Biochemist: The target is a bacterial protein with a Phage-Barnase-EndoU-ColicinE5/D-RelE like nuclease 2 domain.

Its sequence is: MAFSVNGVPIRLTRERWFHIVENHDELAGRYDDVLSTIENPDLILQGYGGALLAVRGMGRLRYLVVVYKELSSDDGFVLSAYFTRKIDRRKAIWKRSS

The starting nanobody is: QVQLVESGGGSVQAGGSLRLSCAASGTTLRKKDLGWFRQAPGKEREGVAALFWVIDSPYYADSVKGRFTVSLDNAKNTVYLQMNSLKPEDTALYYCAATEEPGGLGLGVDDFDYWGQGTQVTVSA

Computed backbone of the complex, before any changes:
């Protein structure tokens, strides 16, 4: 479980994590990185369908992206996670303050 | 080299249906973000439907929601757009598109790397 920047508890069940790793095998062993990206992102992008994308830079133009939803102030869940080399900063709705 | 080839366009009366196909060669469509776009004369190209690899739900623009269905057949390496209850406003050149990598859940033209040449859909009143 991780708390989003809005203080919403975001669930990541063992079953959901297994599904993510099956589809994104480069995430094996990075469960804690996924949770910390939700809690301490560099930025959050707006996705389609109400999805939020928590983004953390990993160096060398590589980003860890965690896709999640906030269902209420008291509940949310992780949909997916993946590494990418590109993000669209024009869709940012939240950025880390210095 | 990656090729996307659309087919299935044509002329149909309002209320009719068409199914568009987009066959890929030179890559597999599995694990990619896939989109259908359209462009009417004098208008900008707009996204109408997408399959985002990173999530389980397809996306539809409000103007087509409930009428269009996007799907992927991995065995045929082909993405489809089923278009039902067609309206004259749906008249456009329809393009399929794919990303090299899945990404930020975007439906802008700049979000996609590979494009077909398009198939014309004409809906008469």
């Amino acid at each position: 479980m991780a708390f989003s920047v809005n203080g919403v508890p975001i669930r990541l069940t063992r079953e959901r994590w297994f599904h993510i790793v099956e589809n994104h095998d480069e995430l094996a062993g990075r469960y804690d990185d996924v949770l910390s990206t939700i809690e301490n992102p560099d930025l959050i992008l707006q996705g389609y369908g109400g999805a939020l994308l928590a983004v953390r830079g990993m160096g060398r133009l590589r980003y860890l992206v965690v896709v999640y939803k906030e269902l209420s102030s008291d509940d949310g869940f992780v949909l997916s996670a993946y590494f990418t080399r590109k993000i669209d900063r024009r869709k940012a709705i939240w950025k880390r303050s210095s | 080299q990656v090729q996307l080839v659309e087919s299935g366009g044509g002329s149909v009366q309002a209320g009719g249906s068409l199914r568009l196909s987009c066959a890929a060669s030179g890559t597999t469509l599995r694990k990619k973000d896939l989109g259908w776009f359209r462009q009417a004369p004098g208008k900008e190209r707009e996204g109408v439907a997408a399959l985002f690899w990173v999530i389980d739900s397809p996306y539809y623009a409000d103007s087509v929601k409930g009428r269009f269905t996007v799907s992927l057949d991995n065995a045929k390496n082909t993405v489809y757009l089923q278009m039902n209850s067609l309206k004259p406003e749906d008249t456009a050149l329809y393009y399929c598109a794919a990303t090299e990598e899945p990404g930020g859940l975007g439906l802008g033209v700049d979000d996609f790397d590979y494009w077909g040449q398009g198939t014309q859909v004409t809906v008469s009143a």

Where does it sit?

Structural biologist: On strands carrying target Y48, L53, V67, L79, S80 and Y82, beside H24 and a charged stretch from R85 to K91. The binder reaches them mainly through CDR2 and CDR3. Numbering is sequential along each chain, with no antibody scheme. Every structure and binding verdict here comes from computation, not measurement.

Biochemist: The start is our reference. What does G104K+L105V do?

Structural biologist: In binder CDR3, G104 grazes target L53, Y82 and K91, while L105 rests against L53. Predicted binding is reduced, and the mutant has no reliable placement. Lysine may be unwelcome near target K91, or valine too short, but the changes can't be separated.

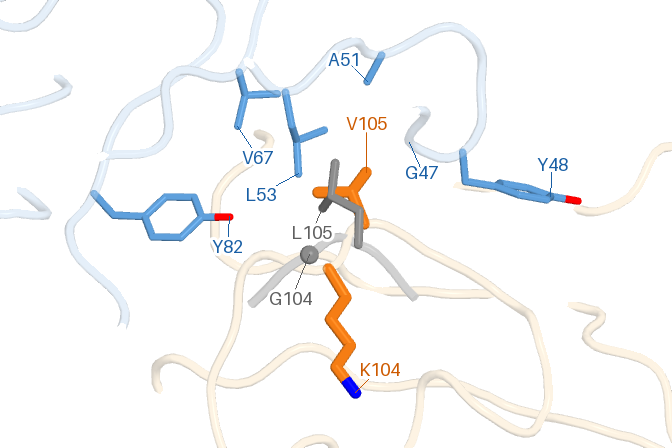
G104K+L105V near target Y48, L53 and Y82, with old side chains gray, new ones orange and target residues blue. In every panel, a dashed line is a polar contact in that particular model; the discussion ignores those that don't recur across predictions.

Biochemist: And F52V+V54I, in CDR2?

Structural biologist: Binder F52 brushes target Y48; V54 lies against target Y82 and hydrogen-bonds to S80 through its backbone. The modelled interface deteriorates. With no dependable pose, I can only suggest that losing the ring or enlarging the branched residue disturbs the loop.

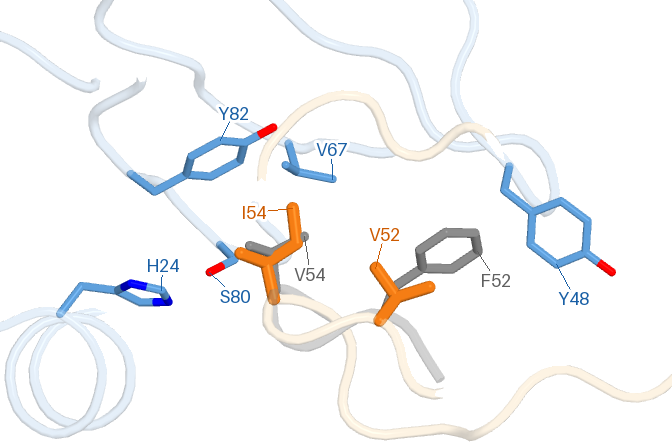
F52V+V54I with target H24, Y48, S80 and Y82.

Biochemist: What about F52M+I55L?

Structural biologist: Binder F52 has that light contact with target Y48, and I55 skims target V67 and L79. Predicted binding is essentially unchanged. Both new side chains lean on Y48, apparently trading one hydrophobic arrangement for an equivalent one. The reference stays.

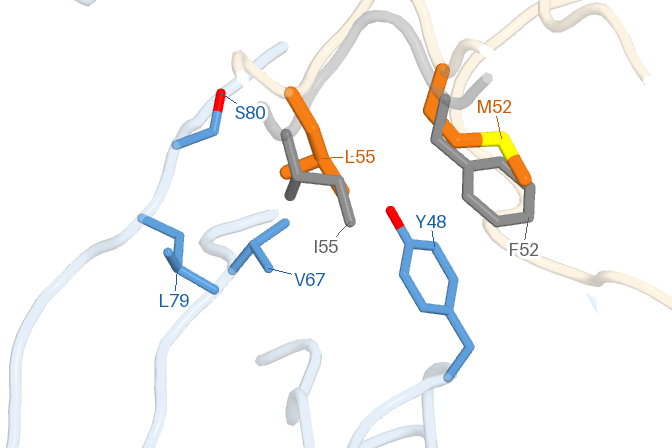
F52M+I55L with target Y48, V67 and L79.

Biochemist: How does F52L+G104E fare?

Structural biologist: It replaces the ring near target Y48 and the glycine near target L53, Y82 and K91. The modelled interface deteriorates, leaving the placement uncertain. Both charges at binder 104 have now appeared in poorer mutants, though always alongside another change.

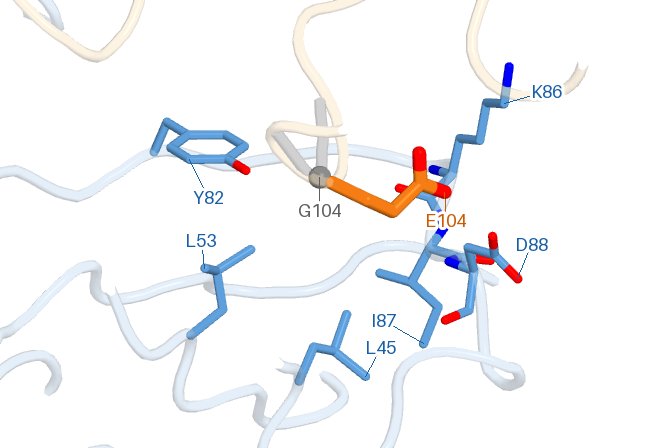
G104E with target L53, Y82, K86, I87 and D88.

Biochemist: And Y59W+D113L?

Structural biologist: Binder Y59, in CDR2, lies against target Y48, and D113, in CDR3, forms a salt bridge with target K86. Predicted binding is reduced, with no trustworthy pose. Leucine cannot keep that bridge, and tryptophan may crowd Y48; either could be responsible.

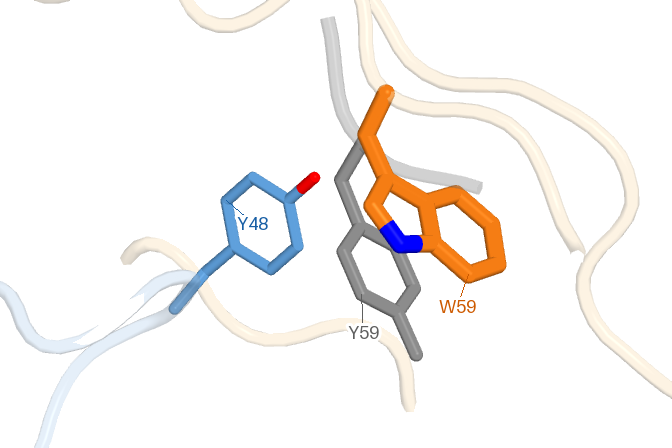
Y59W beside target Y48.

Biochemist: What happens with F52I+E101D?

Structural biologist: Besides the ring near target Y48, this alters CDR3's E101, which pairs with target R85. Here the modelled interface deteriorates and the binder finds no convincing position. Aspartate keeps the charge but may lack the reach, although isoleucine could equally be the cause.

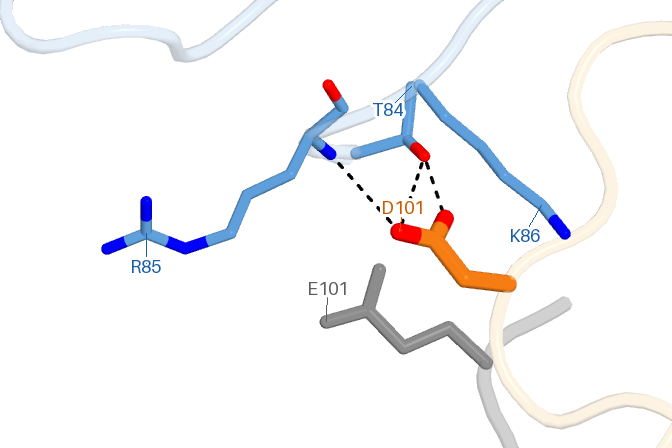
E101D with target T84, R85 and K86.

Biochemist: And F52Y+G103A?

Structural biologist: Binder F52 borders target Y48, and G103 makes a backbone hydrogen bond to target Y82. Predicted binding is about unchanged. Y52 still grazes Y48, while A103 loses the bond and only brushes Y82 and K86. Binder E101 gains a hydrogen bond to target T84, which may compensate. Neither change is kept.

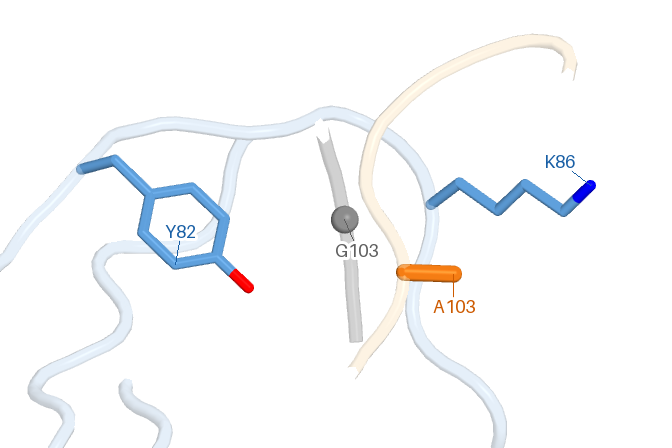
G103A with target Y82 and K86.

Biochemist: What does T99E do alone?

Structural biologist: Binder T99, in CDR3, has no steady contact with the target. The modelled interface improves, and this becomes the reference. E99 has no steady partner either, but binder V54 now meets target H24 and E101 hydrogen-bonds to target T84. The contacts don't directly explain the gain; an acid may suit the nearby basic stretch or shift the loop.

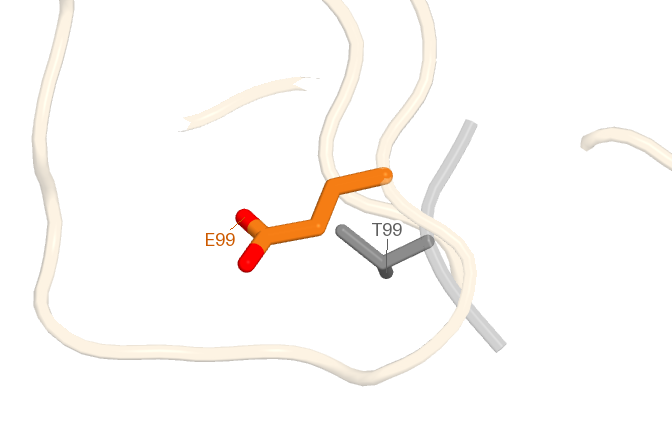
T99E, with no target residue close enough to be drawn.

Biochemist: On that background, Y59M+L105M?

Structural biologist: In this reference, binder Y59 touches target Y48 and G49. L105 contacts target V67 and shares a backbone-to-backbone hydrogen bond with Y48. Predicted binding is greatly improved, so both changes are carried forward.

M59 stays against Y48, and M105 keeps the bond and V67 while adding target A51. Binder E101 swaps its T84 bond for a backbone bond to target K86. The V54 contact with H24 goes, as does a bridge from binder D110 to target R90. Flexible methionines may fit this hydrophobic surface more closely, but neither can be credited alone.

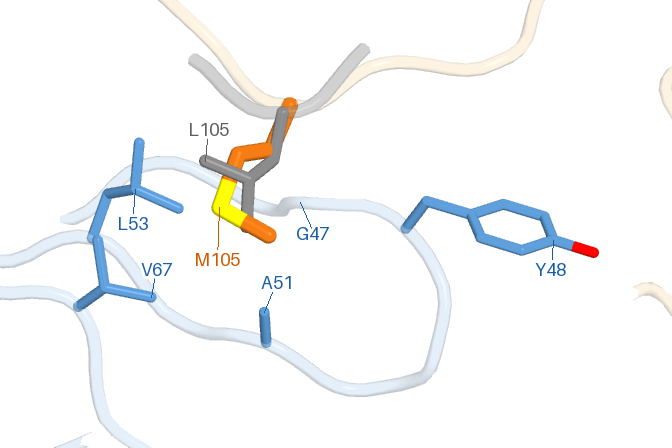
L105M with target Y48, A51, L53 and V67.

Biochemist: What about V54F+G104I?

Structural biologist: Binder V54 has its Y82 contact and backbone bond to target S80; G104 just skirts target Q46, G47 and L53. The modelled interface improves greatly, giving a new reference.

F54 keeps the bond and touches both H24 and Y82. I104 nestles against target K86, I87, D88 and K91, and binder I55 settles onto target V67 and L79. E101's backbone bond and M105's V67 contact are lost. Together, the larger hydrophobic side chains probably fill space that was empty; even lysines offer carbon chains to lie against.

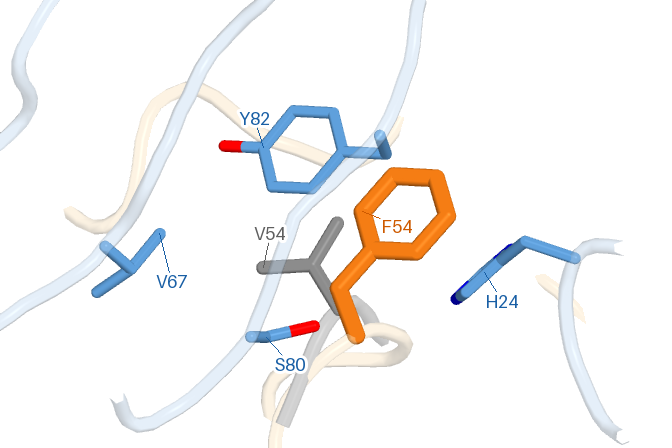
V54F with target H24, V67, S80 and Y82.

Biochemist: And E101K+D110N?

Structural biologist: Binder E101 now lies along target K86, while D110, also in CDR3, has no lasting partner. Predicted binding is sharply reduced, and no reliable pose emerges. Removing two acids and adding a lysine plausibly sets the loop against target R85 and K86.

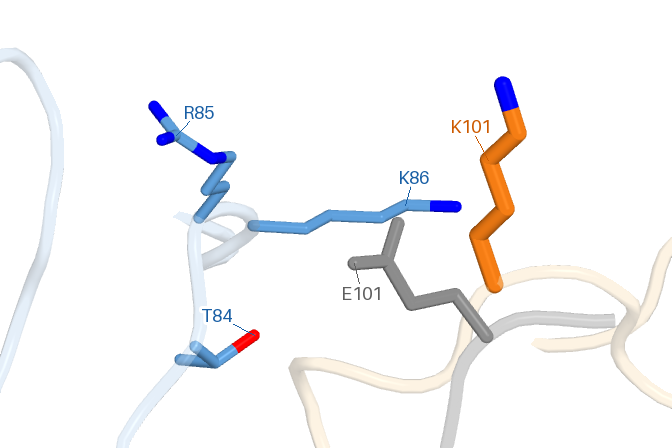
E101K laid onto the reference pose, with target T84, R85 and K86.

Biochemist: How about F52N by itself?

Structural biologist: In the reference, binder F52 sits firmly against target Y48. The modelled interface deteriorates severely, without a credible placement. A small polar amide probably can't replace that packing. Hydrophobicity may not be enough either: mutants with methionine or tyrosine held level, whereas those with valine, leucine or isoleucine fell, all with accompanying changes.

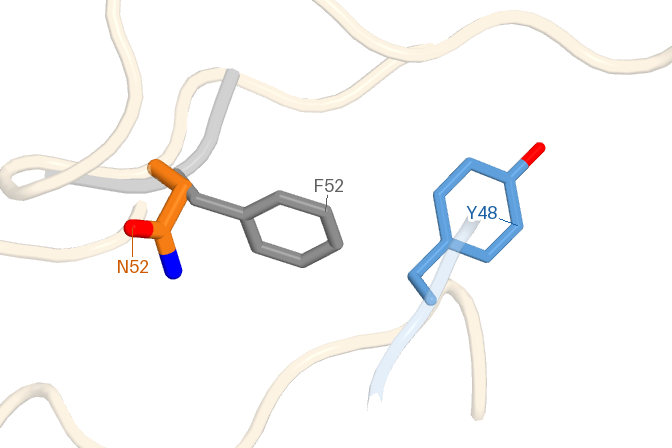
F52N beside target Y48.

Biochemist: What if two starting residues return, as F54V+M59Y?

Structural biologist: Binder F54 spans target H24 and Y82 and bonds to S80, and M59 touches target Y48. Predicted binding is much reduced. V54 keeps S80 and Y82 but misses H24, while Y59 touches Y48 and G49. Binder M105 regains target V67, but I55 loses it, and framework A61 loses a backbone bond to Y48. So at least one of F54 and M59 matters, perhaps by seating the surrounding residues.

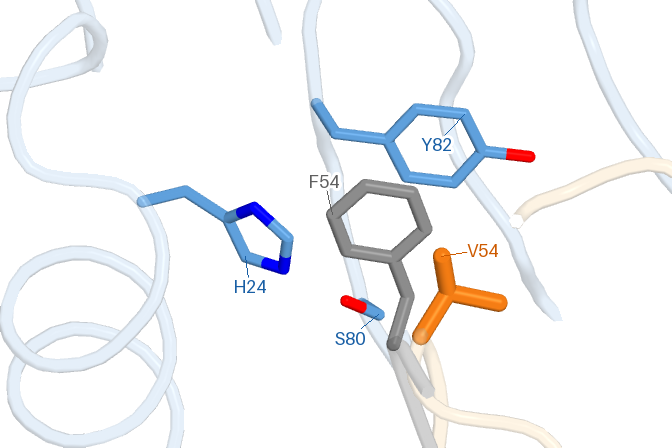
F54V with target H24, S80 and Y82.

Biochemist: And E99Y?

Structural biologist: By this stage binder E99 forms a salt bridge with target K86. The modelled interface deteriorates. Tyrosine still hydrogen-bonds to K86, but it is neutral. Since glutamate also outdoes threonine, negative charge seems to be what helps here.

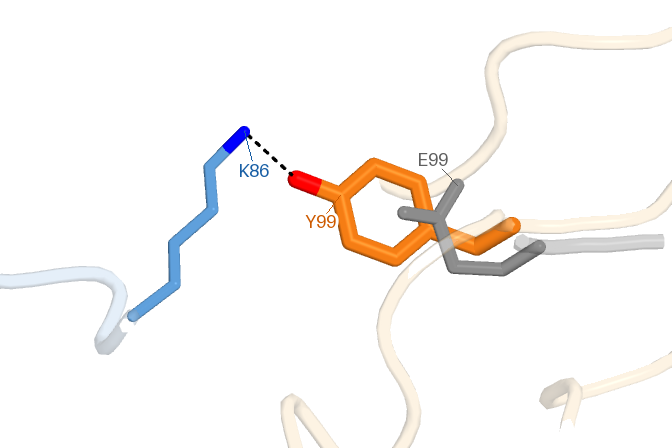
Binder change E99Y beside target K86.

Biochemist: What does F54W do?

Structural biologist: It enlarges the ring lying against target H24 and Y82, at the residue whose backbone bonds to S80. Predicted binding is strongly reduced. W54 touches all three, but the hydrogen bond disappears. Binder I55 loses target V67, D56 loses its packing against H19, and E101 leaves K86. Contacts gained from M105 to V67 and D110 to R90 don't make up for it. The indole is probably too large and displaces the loop.

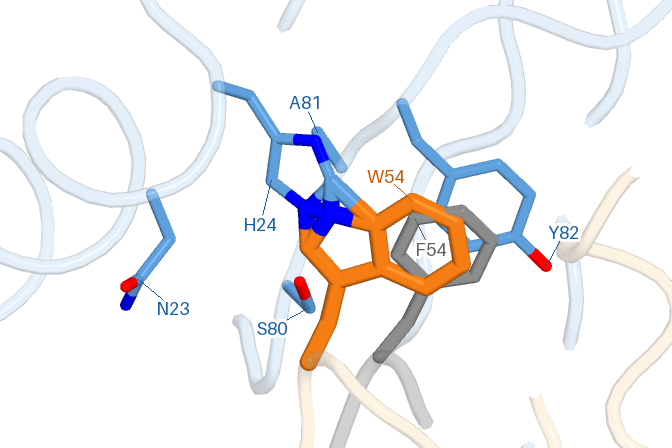
F54W with target N23, H24, S80 and Y82.

Biochemist: And I55V+I104L?

Structural biologist: Binder I55 covers target V67 and L79, and I104 meets target K86, I87, D88 and K91. Predicted binding is roughly unchanged, so the reference stands. V55 only skims L79 and S80, and L104 retains K86 and I87. Those thinner contacts cost nothing evident, suggesting that both positions tolerate similar aliphatic residues.

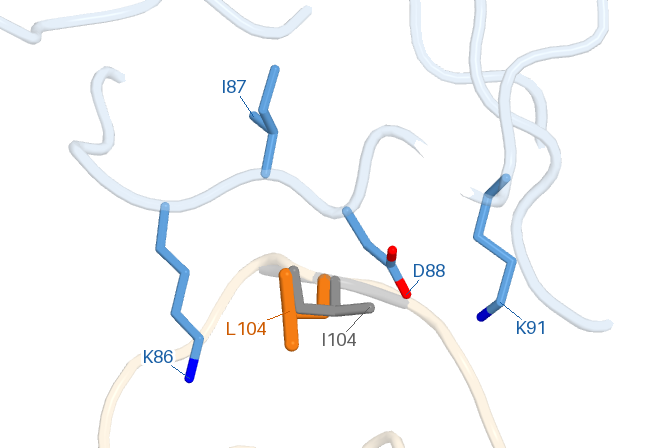
I104L with target K86, I87, D88 and K91.

Biochemist: What about D111K?

Structural biologist: Binder D111, in CDR3, bridges to target K91 but also sits near the like charge of target D88. The modelled interface deteriorates sharply, and no dependable pose remains. Lysine could in principle pair with D88, but losing the bridge and facing K91 with a positive charge probably outweighs that.

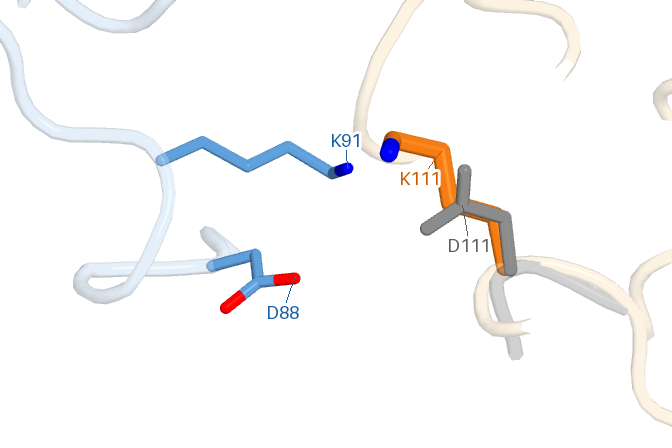
D111K laid onto the reference pose, with target D88 and K91.

Biochemist: Which design is best overall?

Structural biologist: The one carrying V54F+Y59M+T99E+G104I+L105M. Its modelled interface is confident, and predicted binding is greatly improved over the start.

Its sequence is: QVQLVESGGGSVQAGGSLRLSCAASGTTLRKKDLGWFRQAPGKEREGVAALFWFIDSPMYADSVKGRFTVSLDNAKNTVYLQMNSLKPEDTALYYCAAEEEPGIMGLGVDDFDYWGQGTQVTVSA

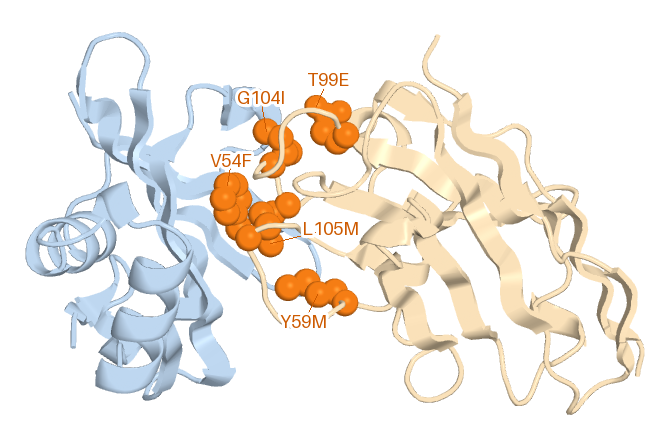
The whole final complex, with the target pale blue, the binder pale orange and side chains that differ from the start as orange spheres.

Biochemist: So what does this target want from a binder?

Structural biologist: The predictions favor hydrophobic cover on the strands and acids toward the basic residues. Binder F52, M59 and L107 gather around target Y48. Phenylalanine at binder 54 fits against target H24 and Y82, while aliphatic residues at 55 and 104 suit target L79 and I87 respectively, and M105 lies on L53. Backbone hydrogen bonds join binder 54 to target S80, 103 to Y82, and 61 and 105 to Y48.

Among the acids, binder E99 pairs with target K86, E101 lies alongside that lysine, and D111 pairs with K91. Binder D56 meets target R16 and H19, though it is never varied.

The predictions disfavor asparagine at binder 52, tryptophan at 54, tyrosine at 99 and lysine at 111. Less certainly, because the changes came in pairs, they argue against branched aliphatic residues at 52, either charge at 104, and stripping acids from 101, 110 or 113.